# Nanobody edits against a winged helix-turn-helix domain-containing protein

Target, a winged helix-turn-helix domain-containing protein: MANKTTQSNQILEYMRQGNSITPLEALNLFGCMRLGARIYDLSQAGHVIHREMVHDQRTGKKYASYRLLEASHA

Starting nanobody, numbered sequentially along its chain: EVQLLESGGGEVQPGGSLRLSCAASGFTFSDKVMSWYRQAPGKQREWVSTISSDGYTGYAESVKGRFTISRDNAKNTLYLQMSSLRAEDTAVYYCATILSDLKIFFESSYDYWGQGTLVTVKP

A model of the two together, with the target as the first chain:
Amino acid sequence: MANKTTQSNQILEYMRQGNSITPLEALNLFGCMRLGARIYDLSQAGHVIHREMVHDQRTGKKYASYRLLEASHA
Amino acid sequence: EVQLLESGGGEVQPGGSLRLSCAASGFTFSDKVMSWYRQAPGKQREWVSTISSDGYTGYAESVKGRFTISRDNAKNTLYLQMSSLRAEDTAVYYCATILSDLKIFFESSYDYWGQGTLVTVKP
């Protein structure tokens, strides 16, 4: 498994591409079992992050979804 | 004393555009995160967009590419430029702010909310 710093960087780059990320996606894509902890680490590094709760209609479960706020370039 | 006053709502045809404004007073606007939320009848209030004091922006997936958040710190005004409007965008739109210095935001983080402005997109 990737270490915490590597996972945080992978998650950051994924979000920088305009993606949101959920705990299941973090597990499947990066082997990250504790997305909330990695999001906290990124926020302590100064990244600005929005969290919302989403309902997965397929499974009936609710998950946190995180999205990075990006500098406006346009 | 904090006041947030939304305006610019109205009725529009599908594919149309509207620009919402939120006039802010009672706090140092330039230092604060500002957000738009919306609530359609019978639905939970949902996040639309956020702009940080530093100009970082984020959008809900459902509005990305169609809506643009901006701010004018000299006028203490937050904006939402909406284009390519669809029936599902019909909602009361609220502006909101967090007075605390937070880096992770969610709906319960917001201290102050406006009264809302209604946007109706005809079917």
């Amino acid at each position: 498994m990737a270490n915490k710093t590597t996972q945080s960087n992978q998650i950051l780059e994924y979000m920088r591409q305009g993606n949101s990320i959920t705990p299941l996606e973090a597990l499947n894509l990066f082997g990250c079992m504790r997305l909330g902890a990695r999001i906290y680490d990124l926020s302590q590094a100064g990244h600005v992050i929005h969290r919302e709760m989403v309902h997965d209609q397929r499974t009936g479960k609710k998950y946190a979804s995180y999205r990075l706020l990006e500098a406006s370039h346009a | 004393e904090v006041q947030l006053l939304e305006s610019g709502g109205g009725e529009v045809q599908p594919g149309g555009s509207l620009r919402l404004s939120c006039a802010a007073s009672g706090f140092t606007f330039s230092d604060k995160v500002m957000s738009w939320y919306r609530q359609a009848p019978g639905k939970q209030r949902e996040w639309v967009s956020t702009i940080s004091s530093d100009g970082y922006t984020g959008y809900a997936e459902s509005v990305k590419g169609r809506f643009t958040i901006s701010r004018d710190n000299a006028k203490n005004t937050l904006y939402l430029q909406m284009s390519s409007l669809r029936a599902e965008d019909t909602a009361v739109y609220y502006c909101a702010t967090i007075l605390s210095d937070l880096k992770i935001f969610f709906e319960s983080s917001y201290d102050y909310w406006g009264q809302g402005t209604l946007v109706t997109v005809k079917p």

All structures and binding outcomes here were predicted by computation, and none was measured.

## Round 1: G58→F

G58, in the binder's CDR2, only grazed target L69. Phenylalanine there seemed to hurt predicted binding, and the starting design remained the incumbent. The variant could not be placed reliably on the target, perhaps because there was no room for a ring where glycine had no side chain.

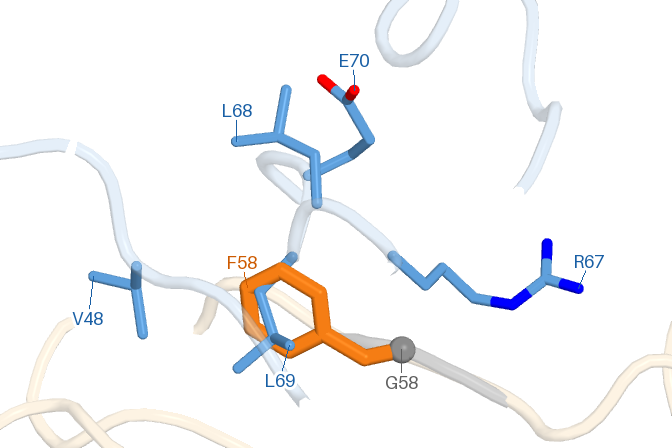
G58→F laid onto the earlier pose near target R67, L68 and L69, with the old residue gray, the new one orange and the target blue. Here and below, any dashes link polar atoms that lie close in one sampled model; only those that persist from model to model count as bonds in the text.

## Round 2: T57→H + G58→F

Binder T57 shared a backbone hydrogen bond with target E70, beside G58's light contact with target L69. The double edit was predicted to reduce affinity and was dropped. No dependable complex emerged. Since G58→F had already hurt alone, the histidine could not be blamed.

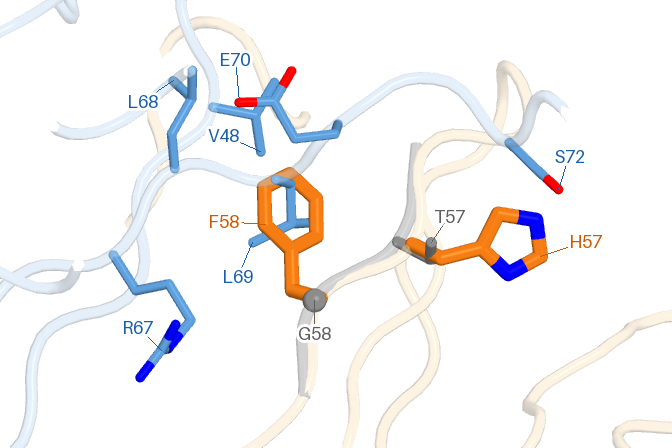
T57→H + G58→F laid onto the earlier pose near target L69, E70 and S72.

## Round 3: I104→Q

I104, in CDR3, rested against I39 and S43 on a target helix. Once glutamine was introduced, the modelled interaction weakened, so isoleucine stayed. The variant's placement was uncertain, and a polar amide was probably a poor partner for the hydrocarbon side chain of target I39.

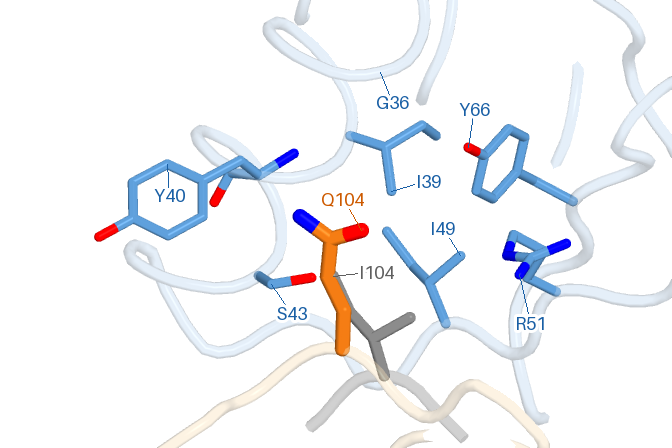
I104→Q with target I39, Y40 and S43.

## Round 4: T57→Q

This edit replaced the threonine whose backbone bonded to target E70. Predicted binding showed essentially no change from the incumbent, which was retained. Glutamine made the same bond, as might be expected of a contact that used only main-chain atoms.

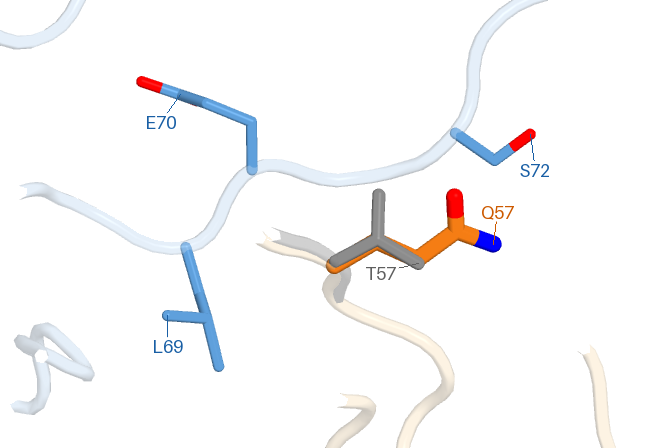
T57→Q with target L69, E70 and S72.

## Round 5: Y56→L

Y56, in CDR2, lay against target L69, E70 and A71. Leucine seemed to help predicted binding, and this variant became the incumbent. L56 kept those contacts and also reached target V48. Its branched aliphatic side chain may have fitted the nonpolar surface of V48 and L69 better than a flat phenol ring.

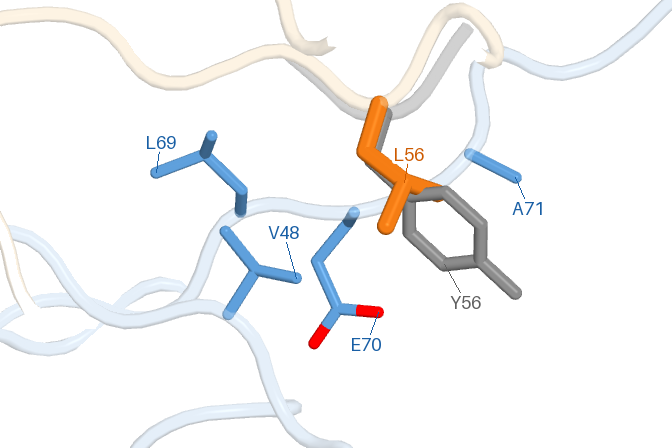
Y56→L with target V48, L69, E70 and A71.

## Round 6: L56→K + I104→H

Binder L56 covered target V48 and L69 through A71, while I104 met target I39 and S43. In the modelled complex, the pair reduced affinity sharply and was discarded. No reliable pose was found. Both edits put polar groups against nonpolar target residues, so either could have caused the loss.

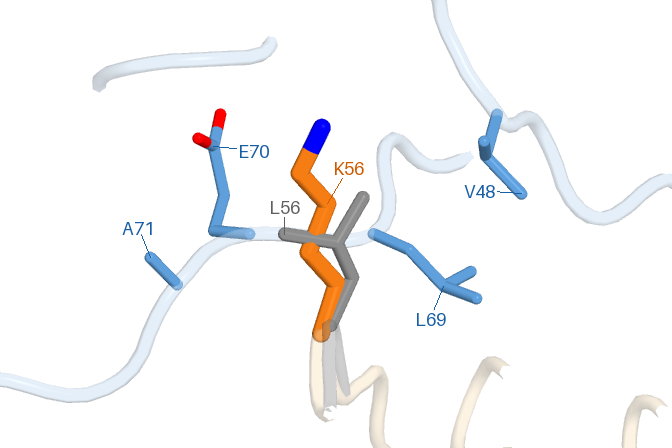
L56→K laid onto the earlier pose near target V48, L69 and A71.

## Round 7: I104→W

Tryptophan replaced the isoleucine lying on target I39 and S43. With it in place, the predicted interaction weakened greatly, and the incumbent stood. The new contacts could not be established. Hydrophobicity alone was apparently not enough, and the indole may have been too bulky beside the helix.

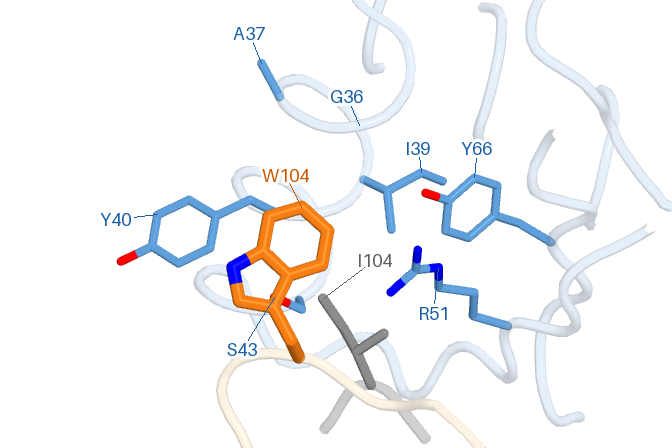
I104→W with target I39, Y40, S43 and R51.

## Round 8: G58→K

Lysine took the place of the glycine that brushed target L69. The prediction was a large regression from the incumbent, and G58 stayed. The binding geometry was unresolved, but a long, charged side chain could have crowded the target's backbone where CDR2 approached it.

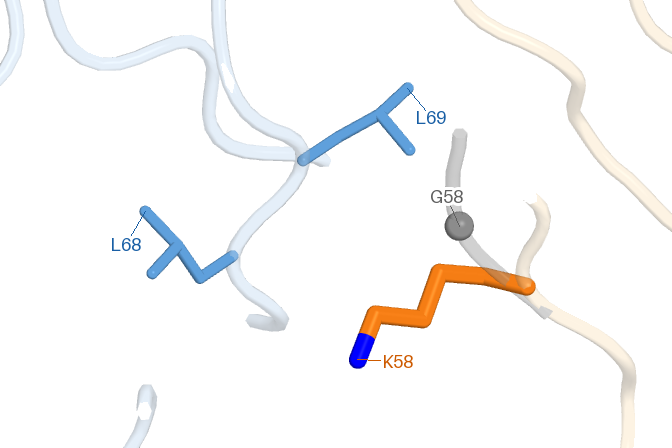
G58→K with target L68 and L69.

## Round 9: T50→N

T50, in the binder's CDR2, leaned on target L69. Asparagine seemed to hurt predicted binding badly and was not kept. It gave no trustworthy pose. Although similar in size to threonine, it lacked the methyl group that plausibly suited the target leucine.

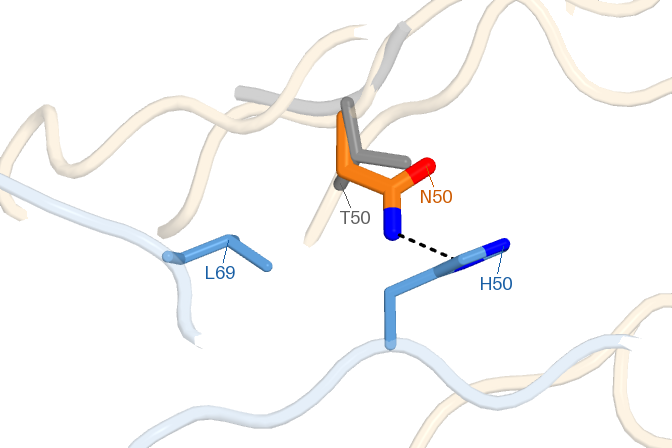
Binder T50→N with target H50 and L69.

## Round 10: T50→H

Histidine was tried in place of the same threonine against target L69. The change was computed to be strongly affinity-reducing, leaving the incumbent in place. The variant had no convincing placement, possibly because a rigid, polar ring matched neither the space nor its nonpolar neighbor.

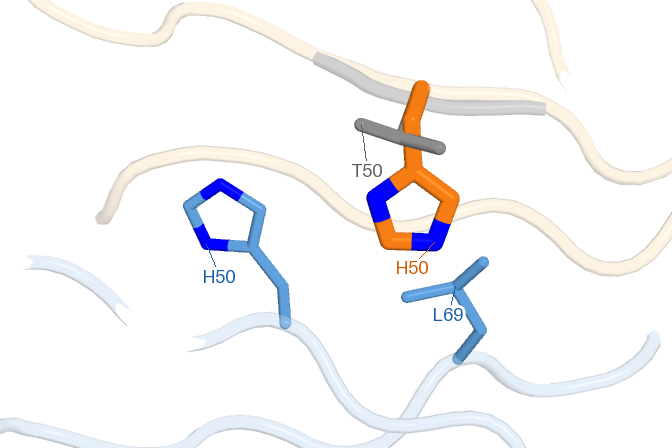
Binder T50→H laid onto the earlier pose near target H50 and L69.

## Round 11: T50→K

This edit put lysine where binder T50 touched target L69. Once it was introduced, the modelled interaction became much weaker, and threonine was retained. No contacts could be assigned with confidence. Partly burying a charge beside leucine was one likely cost.

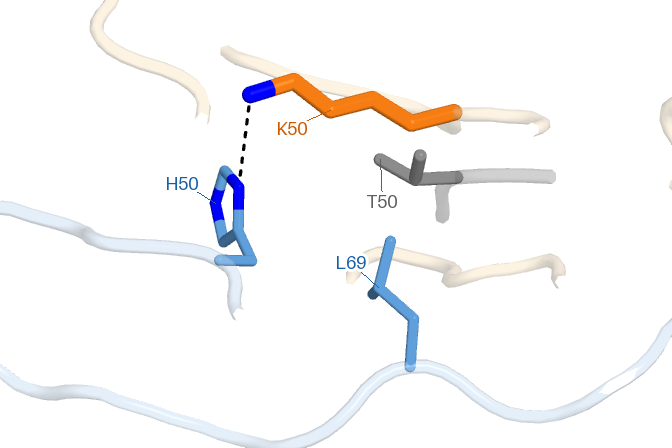
Binder T50→K with target H50 and L69.

## Round 12: K103→V

K103, in CDR3, lay against target S43 and shared a backbone hydrogen bond with I49 on a target strand. Valine marked a steep predicted regression from the incumbent and was set aside. Its pose was uncertain. Valine could in principle have made the same backbone bond, which suggested that lysine's reach or charge mattered.

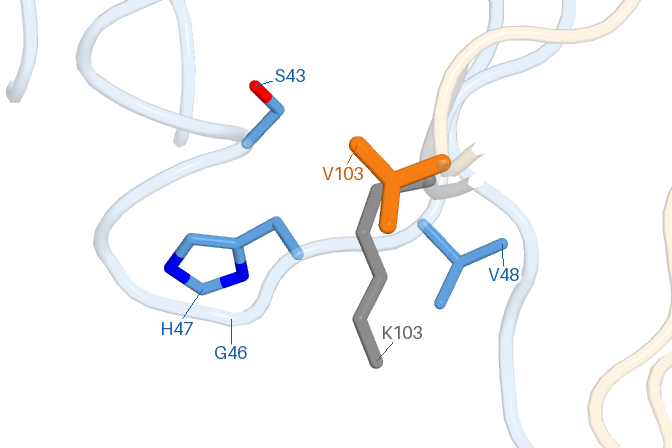
K103→V with target S43, G46, H47 and V48.

## Round 13: I104→R

Arginine replaced the isoleucine in contact with target I39 and S43. It appeared to hurt computed binding severely and was rejected. No credible complex was obtained. Together with glutamine and tryptophan, it pointed to a site suited to a compact, nonpolar side chain.

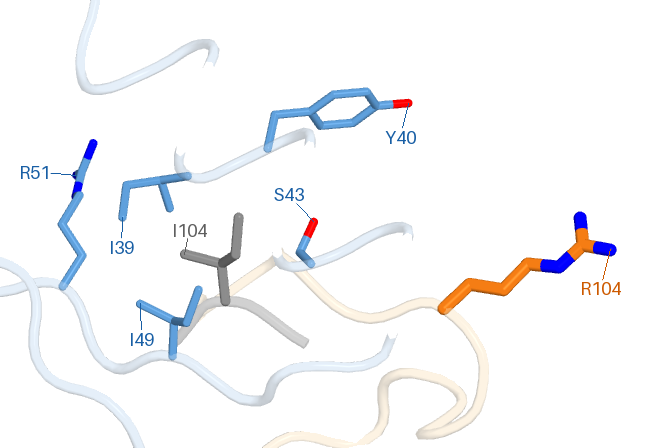
I104→R laid onto the earlier pose near target I39, S43 and R51.

## Round 14: T50→L

Leucine replaced binder T50 at its contact with target L69. The variant had lower predicted affinity, so the incumbent held. L50 still touched L69, and the loss was smaller than with asparagine, histidine or lysine. Nonpolar character seemed easier to accommodate, though threonine's smaller shape apparently fitted best.

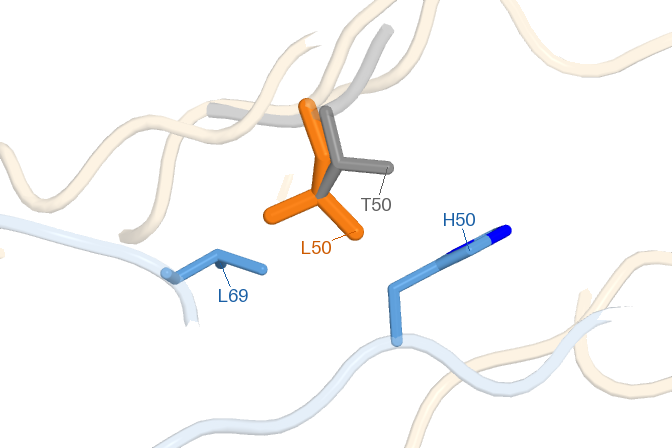
Binder T50→L with target H50 and L69.

## Round 15: G58→A + I104→N

Binder G58 skimmed target L69, and I104 sat on target I39 and S43. With both edits introduced, the predicted interaction weakened greatly, and neither was carried forward. The complex could not be modelled reliably. Losing I104's nonpolar contact might have been enough, so the effect of alanine remained unknown.

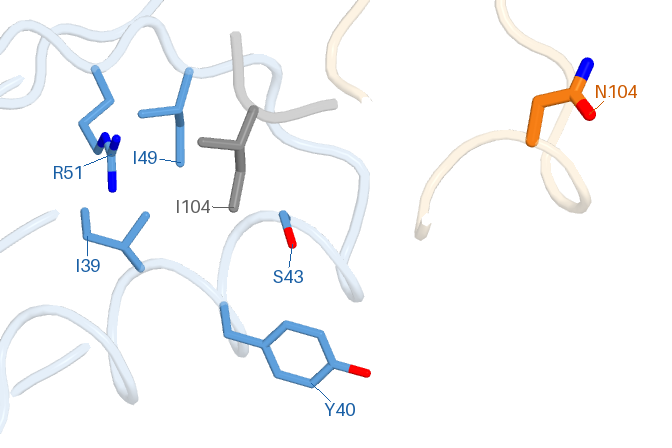
I104→N laid onto the earlier pose near target I39, Y40 and S43.

## Round 16: G58→I

Isoleucine went in where glycine made marginal contact with target L69. Predicted binding fell far below that of the incumbent, which stayed. The pose was again unresolved. Aromatic, charged and aliphatic replacements had all lost here, suggesting limited room or a need for glycine's backbone flexibility.

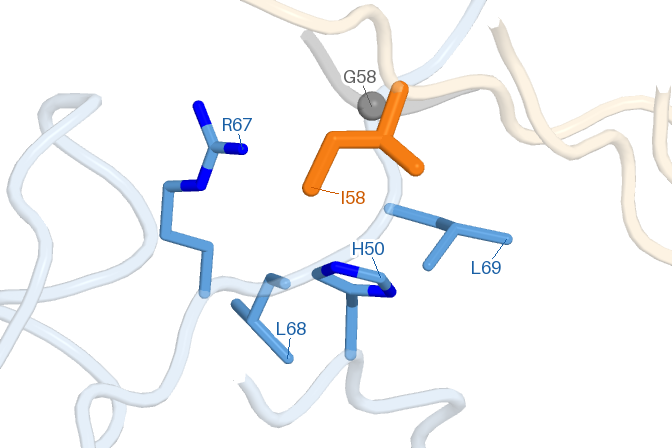
G58→I with target H50, R67, L68 and L69.

## Round 17: T57→I + F106→T

Binder T57 bonded to the backbone of target E70, and F106, in CDR3, rested on target R51. Together the edits seemed to help predicted binding, and both entered the incumbent. I57 preserved the E70 bond, while T106 stayed against R51 and added a hydrogen bond to its backbone. That bond offered a plausible explanation, but neither edit was tested alone, so the gain belonged to the pair.

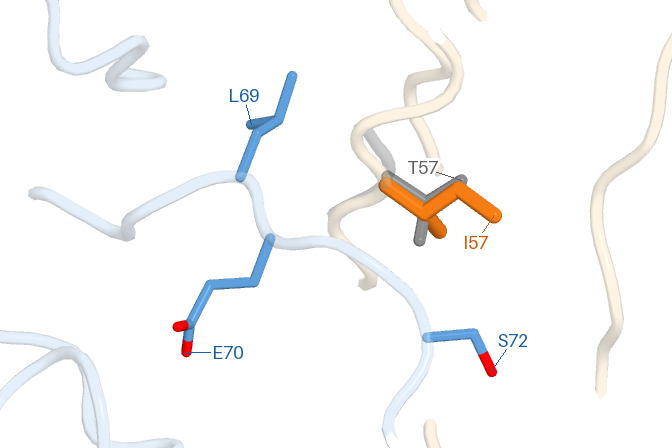
T57→I with target L69, E70 and S72.

## Round 18: F105→L

In the incumbent's CDR3, F105 contacted target V48, H50 and L69 and formed backbone hydrogen bonds with target I49 and R51. Leucine was predicted to enhance affinity and was adopted. L105 kept those bonds and the V48 contact, gave up packing against H50 and L69, and gained a hydrogen bond from its backbone to H50. The smaller side chain may have let the loop settle better along the target strand.

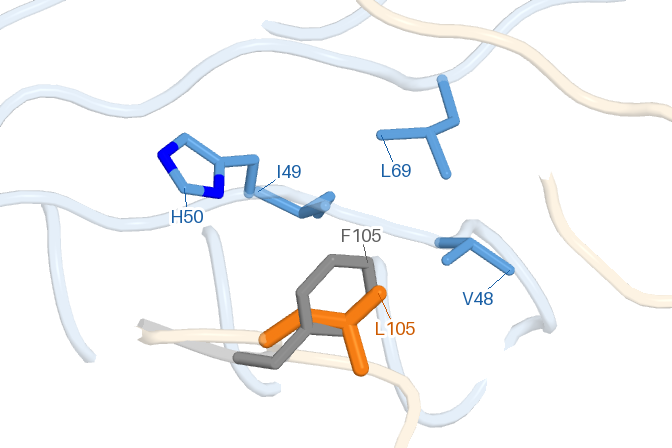
F105→L with target V48, I49, H50 and L69.

## Round 19: K103→D

Aspartate replaced the lysine that touched target S43 and paired with the backbone of target I49. Once it was introduced, the modelled interaction weakened sharply, and K103 was kept. There was no reliable pose to explain the loss. Like valine, aspartate removed both length and positive charge, leaving open which mattered.

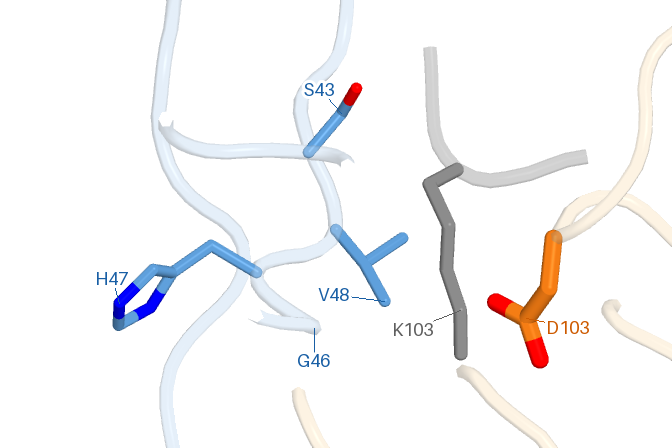
K103→D laid onto the earlier pose near target S43, G46, H47 and V48.

## Y56→L + T57→I + F105→L + F106→T

The best design came from round 18 and carried these four edits. Its predicted binding was far better than that of the starting design, and its interface was modelled with confidence.

Final sequence: EVQLLESGGGEVQPGGSLRLSCAASGFTFSDKVMSWYRQAPGKQREWVSTISSDGLIGYAESVKGRFTISRDNAKNTLYLQMSSLRAEDTAVYYCATILSDLKILTESSYDYWGQGTLVTVKP

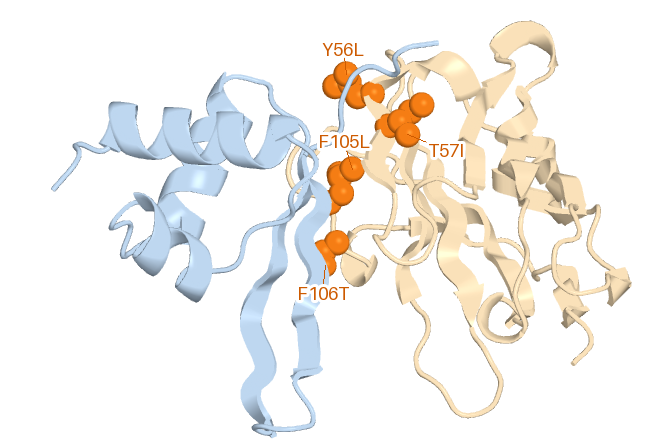
The whole final complex, with the target pale blue, the binder pale orange and the side chains of L56, I57, L105 and T106 as orange spheres.

## What the predictions favored

The favored binder paired its backbone with the target's in two places: K103 and L105 along target I49 and R51, and I57 at target E70. Compact aliphatic side chains surrounded those bonds, with L56 on target V48 and L69, L105 on target V48, and I104 on target I39, S43 and R51. Leucine outperformed the original aromatic at both 56 and 105. Position 57 tolerated different side chains, and a small hydroxyl-bearing residue at 106 was favored in combination with I57.

Other binder contacts persisted but were never edited, so their importance went untested. W47 lay on target H50 and R67, Y59's backbone bonded to that arginine, and E61 formed a salt bridge with it. Binder K64 bonded to the backbone of target G18, although it sat near R67's like charge.

The predictions favored keeping small threonine at binder position 50, glycine at 58, long, positively charged lysine at 103 and isoleucine at 104. They argued against larger or more polar residues at 50, bulk at 58, short replacements such as valine or aspartate at 103, and polar, charged or oversized side chains at 104.